Biochemist: A tryptophan stands out on this helical site, gripped by two of the minibinder's helices. The target is a DUF7079 domain-containing protein from Alcaligenaceae: MTGRPTDRELVIILSEIFLDTETDYAYLVRATRDVDLPYLETALLEWVAPVLWSAYFATAPEWAGYDPDWLWQEAQAKIMQAEDAGACMKRWLVLRRKMLAWLLKETWSEFLAAREAMPPSASAV

The binder starts as: SEEERTRALKEEAIDLLKTVYKIAQNASPERRREARAIFTEALEKDLGDHSNAELEDLVEIIEEYRRAA

Structure prediction before any mutation:
Amino acid sequence: MTGRPTDRELVIILSEIFLDTETDYAYLVRATRDVDLPYLETALLEWVAPVLWSAYFATAPEWAGYDPDWLWQEAQAKIMQAEDAGACMKRWLVLRRKMLAWLLKETWSEFLAAREAMPPSASAV
Amino acid sequence: SEEERTRALKEEAIDLLKTVYKIAQNASPERRREARAIFTEALEKDLGDHSNAELEDLVEIIEEYRRAA
């Protein structure tokens, strides 16, 4: 097996949180098991949620899936925004991350519980 | 431009803050306290440098939420 997902693959995996269907935490845990938690949390809160929170929380979600090329392009814009941020923008980015973390607290808690409960799978043989 | 990107980010963050406020109104007391802490920090550090006219309604809502919580 190839191991750790690319950043593009990670963004697409995490976007499943923002669909109108019930979140499949077992899938999320399996697909991200090789990504350390700080990196995964940053990807969720700084790359994916900034793109998708409005459609999901501010309006009634109707999405069955996001176009992967569009999603990746928007996520890359968020990554570059953080890389290019001066001190003023950094303060607003910190605030945005805290608010998204608040909105996603239950989701993140469920994911962590599922990840901690996942037995070490047999190595791919 | 840098100025336009910063303004766009501020507008997104303000919209997000309004959304958090609306959801927090129906949240448990513990969840509301967590949201209040975020709003208090924002007023003291991040939103206080901006025109009061642009943020007047939002500042009033956050201050009322701080006092009510």
């Amino acid at each position: 097996m190839t191991g750790r997902p690319t950043d593009r693959e990670l963004v697409i995996i995490l976007s499943e949180i923002f669909l109108d269907t019930e979140t499949d935490y077992a899938y999320l845990v399996r697909a991200t098991r090789d990504v350390d938690l700080p990196y995964l949390e940053t990807a969720l809160l700084e790359w994916v949620a900034p793109v998708l929170w409005s459609a999901y929380f501010a309006t009634a979600p109707e999405w069955a899936g996001y176009d992967p090329d569009w999603l990746w392009q928007e996520a890359q814009a968020k990554i570059m925004q953080a890389e290019d941020a001066g001190a003023c923008m950094k303060r607003w980015l910190v605030l945005r991350r805290k608010m998204l973390a608040w909105l996603l607290k239950e989701t993140w808690s469920e994911f962590l519980a599922a990840r901690e409960a996942m037995p070490p799978s047999a190595s791919a043989v | 431009s840098e100025e336009e990107r910063t303004r766009a980010l501020k507008e997104e963050a303000i919209d997000l803050l309004k959304t958090v406020y609306k959801i927090a109104q129906n949240a448990s007391p513990e969840r509301r306290r967590e949201a209040r802490a975020i709003f208090t920090e924002a007023l003291e550090k991040d939103l206080g440098d901006h025109s009061n006219a642009e943020l007047e309604d939002l500042v009033e809502i956050i201050e009322e939420y701080r006092r009510a919580a």

Structural biologist: That is the target's W102. Binder helix 1 also runs past W53 and W92, while helix 2 meets K98 and K105. All structures and binding effects here are computed, not measured.

Biochemist: The first trial swaps the binder's S51P, in a loop, and L55A, in helix 3. Neither original residue holds the target.

Structural biologist: Predicted affinity is essentially unchanged. The replacements make no steady contact either, and binder D49 loses its salt bridge to target R91. The start remains our template, the best design so far.

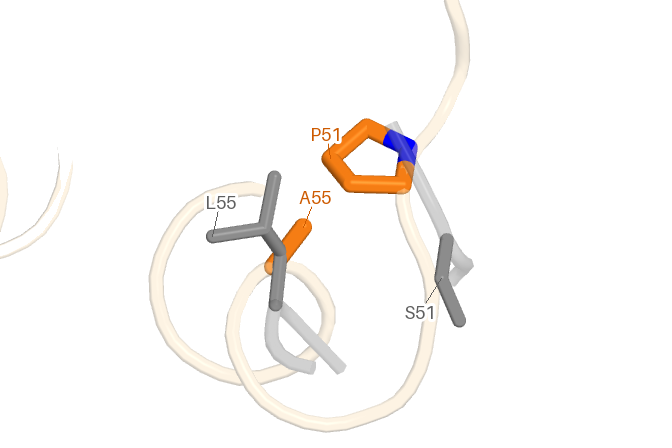
L55A and S51P, with no target residue nearby; close-ups show old side chains gray, new ones orange and target residues blue. These views use one predicted model apiece and draw its polar contacts as dashes; some don't hold up in repeat predictions, and the text doesn't count them.

Biochemist: Next, E2Q and V20E in helix 1. E2 grazes the target's G86 and M89; V20 rests against M99, W102 and L103.

Structural biologist: The pair is expected to reduce affinity. Q2 only brushes G86. E20 keeps valine's neighbors, probably paying to bury a charge among hydrophobic groups.

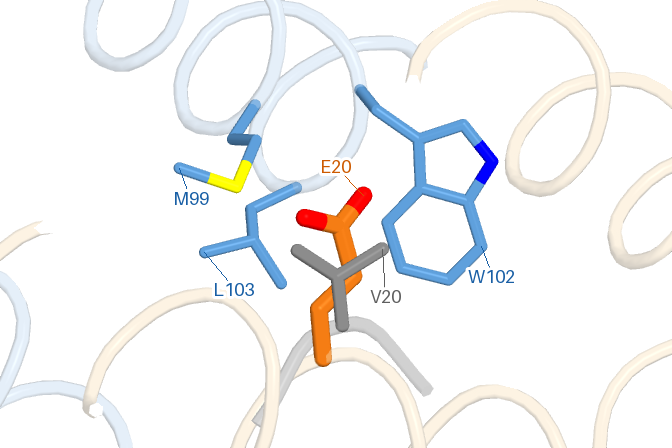
V20E with target M99, W102 and L103.

Biochemist: What about R31L and K45L in helix 2? R31 lies against target W102 and K105, hydrogen-bonding to W102's backbone; K45 skims R91.

Structural biologist: This design is far less likely to bind, by the model. It docks differently, with L31 on M89 and W92 and L45 near L103. Losing arginine's hydrogen bonds plausibly removes an anchor.

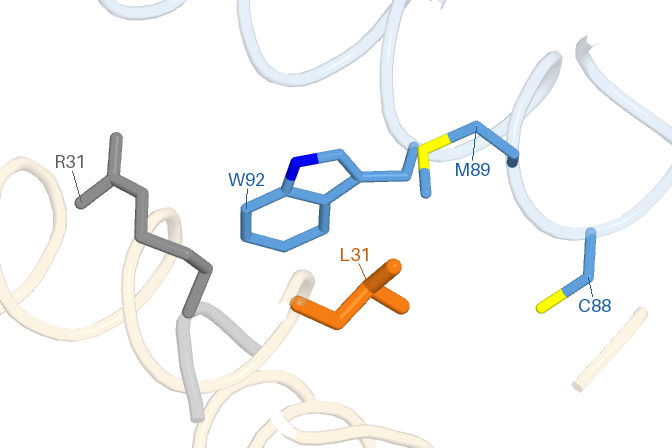
R31L with target C88, M89 and W92, the old binder overlaid on the new pose.

Biochemist: And E34N with D46R, also in helix 2? E34 forms a salt bridge with target K105, and D46 grazes R91.

Structural biologist: They are predicted to destabilize the complex severely. The binder shifts, N34 hardly reaches K105, and R46 finds no partner. Removing two acids and adding a base probably suits this positively charged edge poorly.

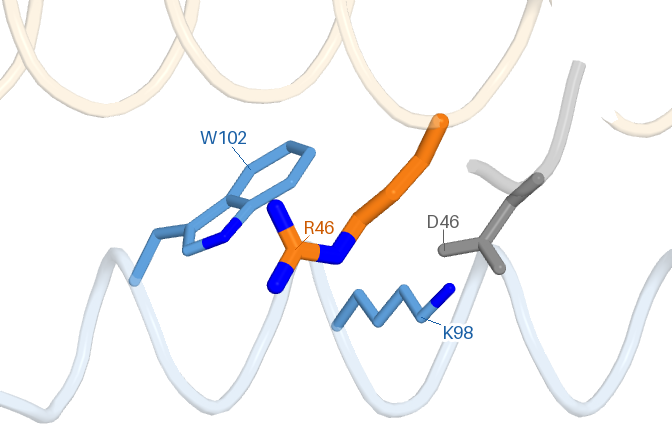
D46R with target K98 and W102, the old binder overlaid on the new pose.

Biochemist: Then T6N and D49G. Helix 1's T6 touches target M89, and the loop's D49 pairs with R91.

Structural biologist: By the score, it ties with the template. N6 still meets M89, while glycine gives up the salt bridge, which therefore seems dispensable.

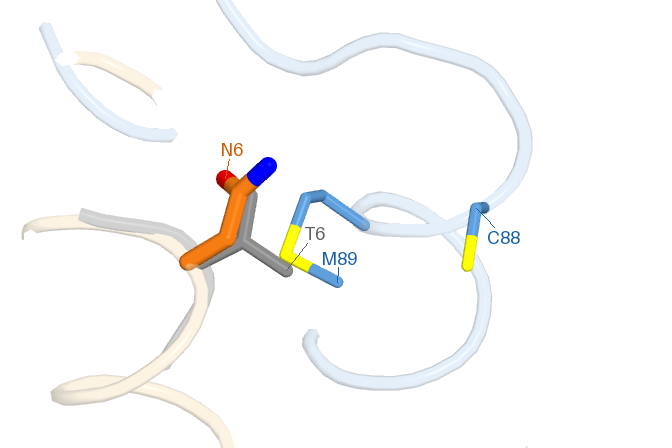
T6N with target C88 and M89.

Biochemist: E41S and D46Y alter helix 2, where E41 bridges to target K98 and D46 lightly touches R91.

Structural biologist: Expected affinity hardly moves. Y46 lies across R91, V94 and L95, but S41 only skims K98. Added packing may offset the lost charge pair.

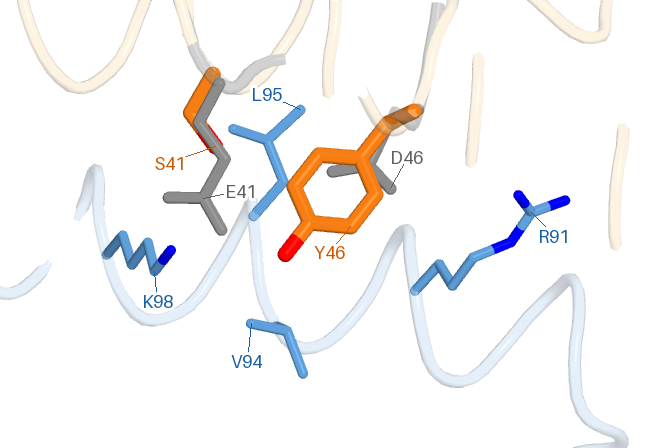
D46Y and E41S with target R91, V94, L95 and K98.

Biochemist: How do K45Y and H50I fare? K45 grazes target R91; the loop's H50 leans on W92 and hydrogen-bonds to it.

Structural biologist: Binding is about as likely as before, by the model. Y45 hydrogen-bonds to R91's backbone and contacts R91, W92 and L95. However, I50 lets go and D49's bridge disappears, so gains and losses may cancel.

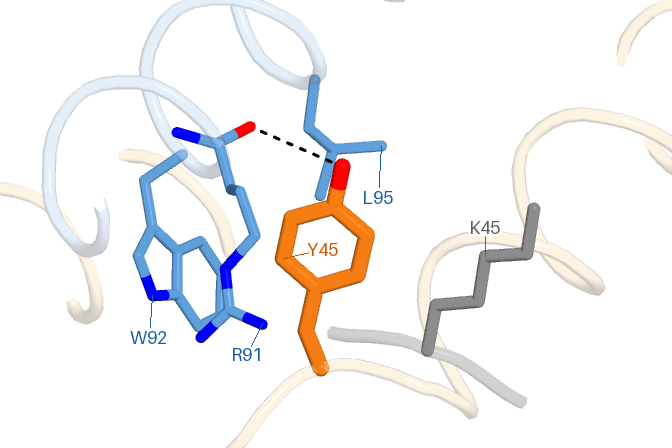
K45Y with target R91, W92 and L95, the old binder overlaid on the new pose.

Biochemist: Now L17M and I38Y. Helix 1's L17 sits on target M99, helix 2's I38 on K98 and W102.

Structural biologist: The result is inferior by the score. M17 adds L95 and Y38 keeps isoleucine's partners, but binder V20 loses M99. The longer side chains may crowd a snug patch.

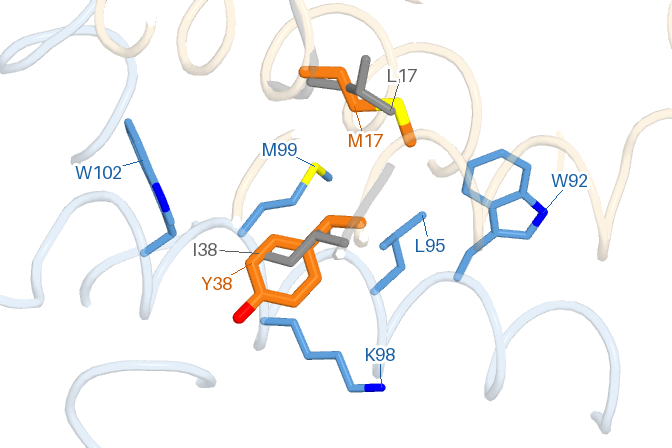
I38Y and L17M with target W92, L95, K98, M99 and W102.

Biochemist: K10I and A13M replace two helix 1 residues that touch target W92.

Structural biologist: Predicted stability stays level. I10 keeps W92, and M13 extends to L95, R96 and M99 too, while binder T6 leaves M89. There seems to be room at 13, with little reward for filling it.

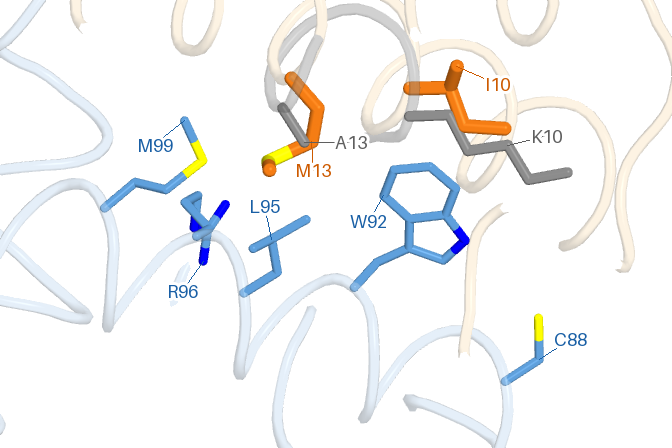
A13M and K10I with target C88, W92, L95, R96 and M99.

Biochemist: Suppose K10I comes with A13E instead, at those same W92 contacts?

Structural biologist: That is comparable to the template by the score. E13 meets W92, R96 and M99, while binder E12 loses its bridge to R96. Position 13 apparently tolerates even a charge, perhaps because R96 is close.

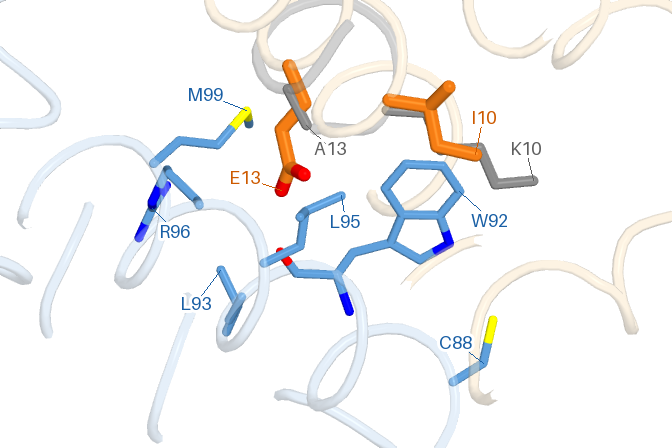
A13E and K10I with target C88, W92, L93, L95, R96 and M99.

Biochemist: What of V20L and L47Y? V20 contacts target M99, W102 and L103; the loop's L47 contacts W92.

Structural biologist: No real change in affinity is expected. L20 retains M99 and W102, and Y47 has no steady partner. Leucine presumably suits this hydrophobic patch where glutamate does not.

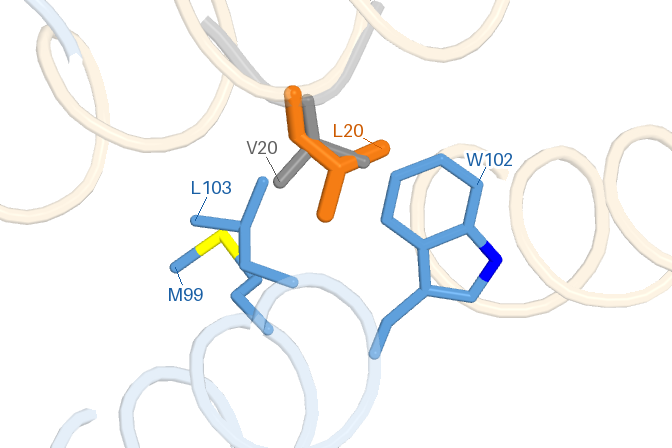
V20L with target M99, W102 and L103.

Biochemist: Next are Y21V and L47F. Helix 1's Y21 has no lasting target contact, and L47 rests on W92.

Structural biologist: Together they are predicted to stabilize the complex, and both enter the template. V21 stays off the target, while F47 spreads over R91, W92 and L95, and binder H50 gains a hydrogen bond to R91. Phenylalanine may settle where the more polar tyrosine does not, though Y21V could contribute.

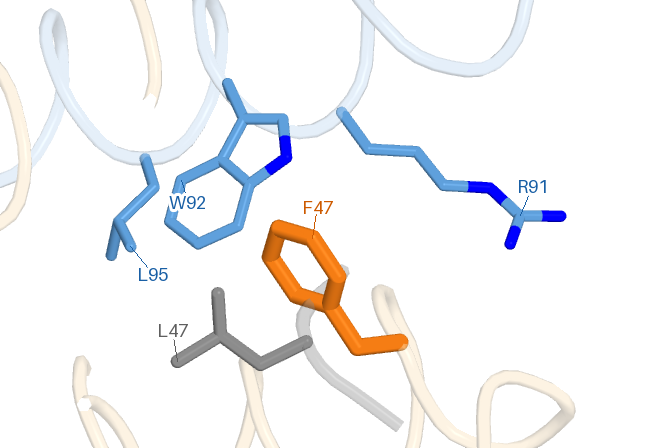
L47F with target R91, W92 and L95, the old binder overlaid on the new pose.

Biochemist: On that template, take S51P and E54L. S51 is off the interface; helix 3's E54 brushes target W92.

Structural biologist: The model makes this less likely to bind. Neither replacement holds the target, and binder R5 and I14 lose M89 and W92, respectively. The swapped residues' own contacts don't explain the drop.

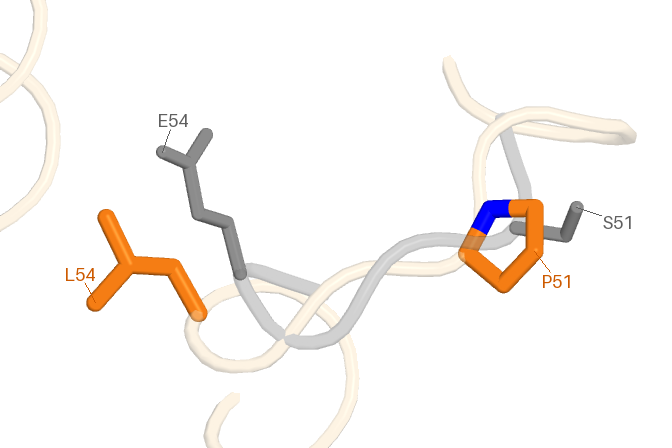
S51P and E54L, with no target residue close enough to draw.

Biochemist: And E54L with F39L? E54 skims target W92, and helix 2's F39 just reaches M99.

Structural biologist: Reduced affinity is expected. L39 still grazes M99, L54 lacks a partner, and H50's bond to R91 goes. The smaller residue at 39 might support the binder's helices less well.

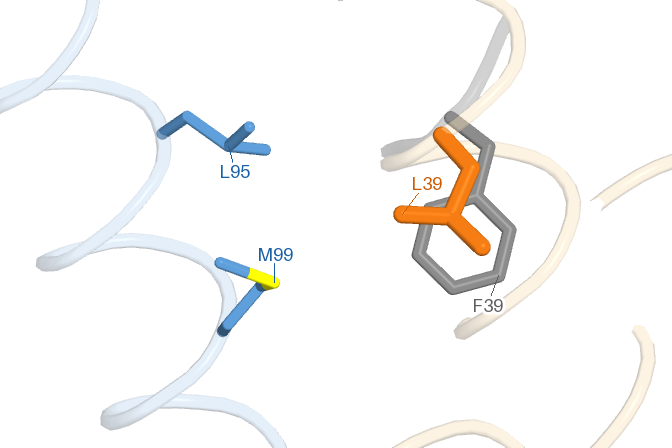
F39L with target L95 and M99.

Biochemist: F39L also comes with K22R, in helix 1. K22 has no steady partner, and F39 lightly touches target M99.

Structural biologist: By the score, this is inferior to the template. R22 only brushes F57 and A58, and L39 loses M99. Both designs carrying F39L decline, suggesting the ring matters, although neither isolates it.

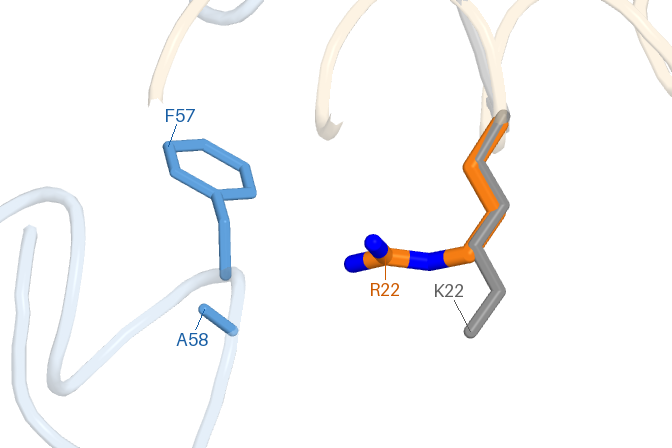
K22R with target F57 and A58.

Biochemist: What about R31M and F47L? R31 hydrogen-bonds to target W102; F47 covers R91, W92 and L95.

Structural biologist: The prediction is a destabilized complex. The binder shifts, putting M31 against C88, M89 and W92, and L47 against W102. Both hydrophobic replacements for R31 accompany a moved binder, so arginine probably helps fix the orientation, though F47's loss may count too.

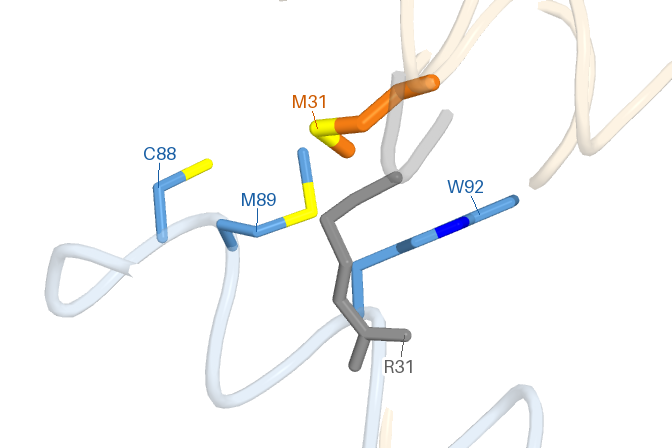
R31M with target C88, M89 and W92, the old binder overlaid on the new pose.

Biochemist: Then L9I and A24G in helix 1. L9 touches target M89, W92 and L93; A24 touches W102.

Structural biologist: These are expected to reduce affinity. I9 keeps its partners and adds R96, but G24 scarcely reaches W102, and binder R5 and T6 leave M89. Glycine removes a methyl group from the tryptophan and may loosen the helix.

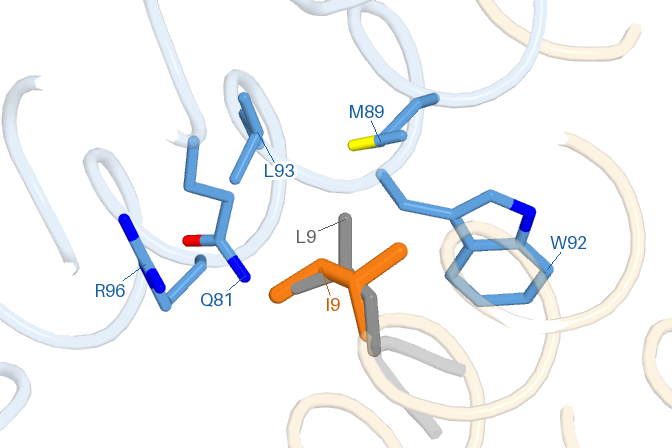
L9I with target Q81, M89, W92, L93 and R96.

Biochemist: And E54L with A69L? E54 grazes target W92, while the terminal A69 makes no steady contact.

Structural biologist: This pair is expected to enhance affinity, and both swaps are kept. L54 now rests on C88, and binder E12 and L16 gain W92, though L69 stays off the target. Since E54L also appears in two inferior designs, its effect may depend on its partner, and the contacts don't explain A69L's part.

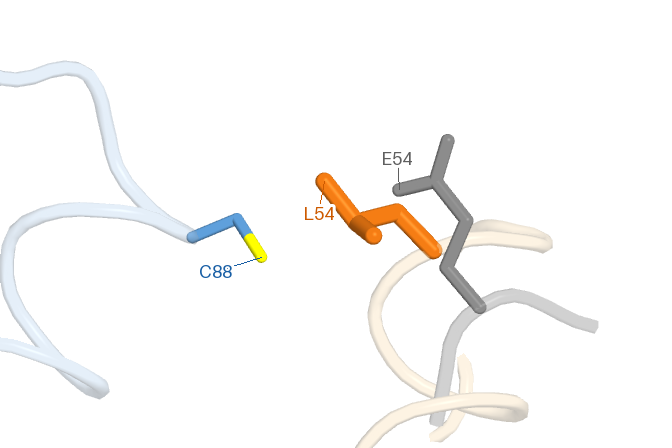
E54L with target C88, the old binder overlaid on the new pose.

Biochemist: Which design is best overall?

Structural biologist: The one carrying Y21V, L47F, E54L and A69L. It is far superior to the start by the score, with a confidently predicted interface: SEEERTRALKEEAIDLLKTVVKIAQNASPERRREARAIFTEALEKDFGDHSNALLEDLVEIIEEYRRAL

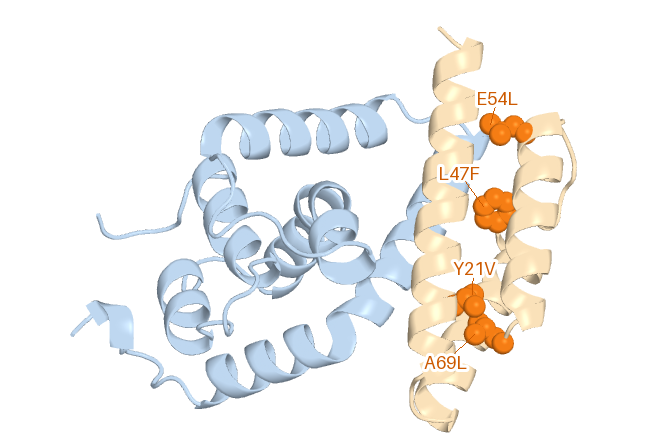
The final complex, target pale blue and binder pale orange, with side chains that differ from the start as orange spheres.

Biochemist: So what does this target want from a binder?

Structural biologist: The predictions favor a hydrophobic face with charged edges. Binder L9, L16, L17, V20, I23, A24 and I38 cover the target's W53, W92, M99 and W102. Position 20 takes valine or leucine, while 13 is permissive. Phenylalanine is favored at 39, by M99, and at 47, by R91 and L95; L54 can add C88.

At the edges, the model favors R31 hydrogen-bonding to W102's backbone, and acids facing the target's bases, particularly E34 opposite K105. The bridges from E41 and D49 look more expendable. It argues against a charge at 20, hydrophobic residues at 31, arginine at 46, tyrosine at 38 and glycine at 24, though each of those comes paired with another swap.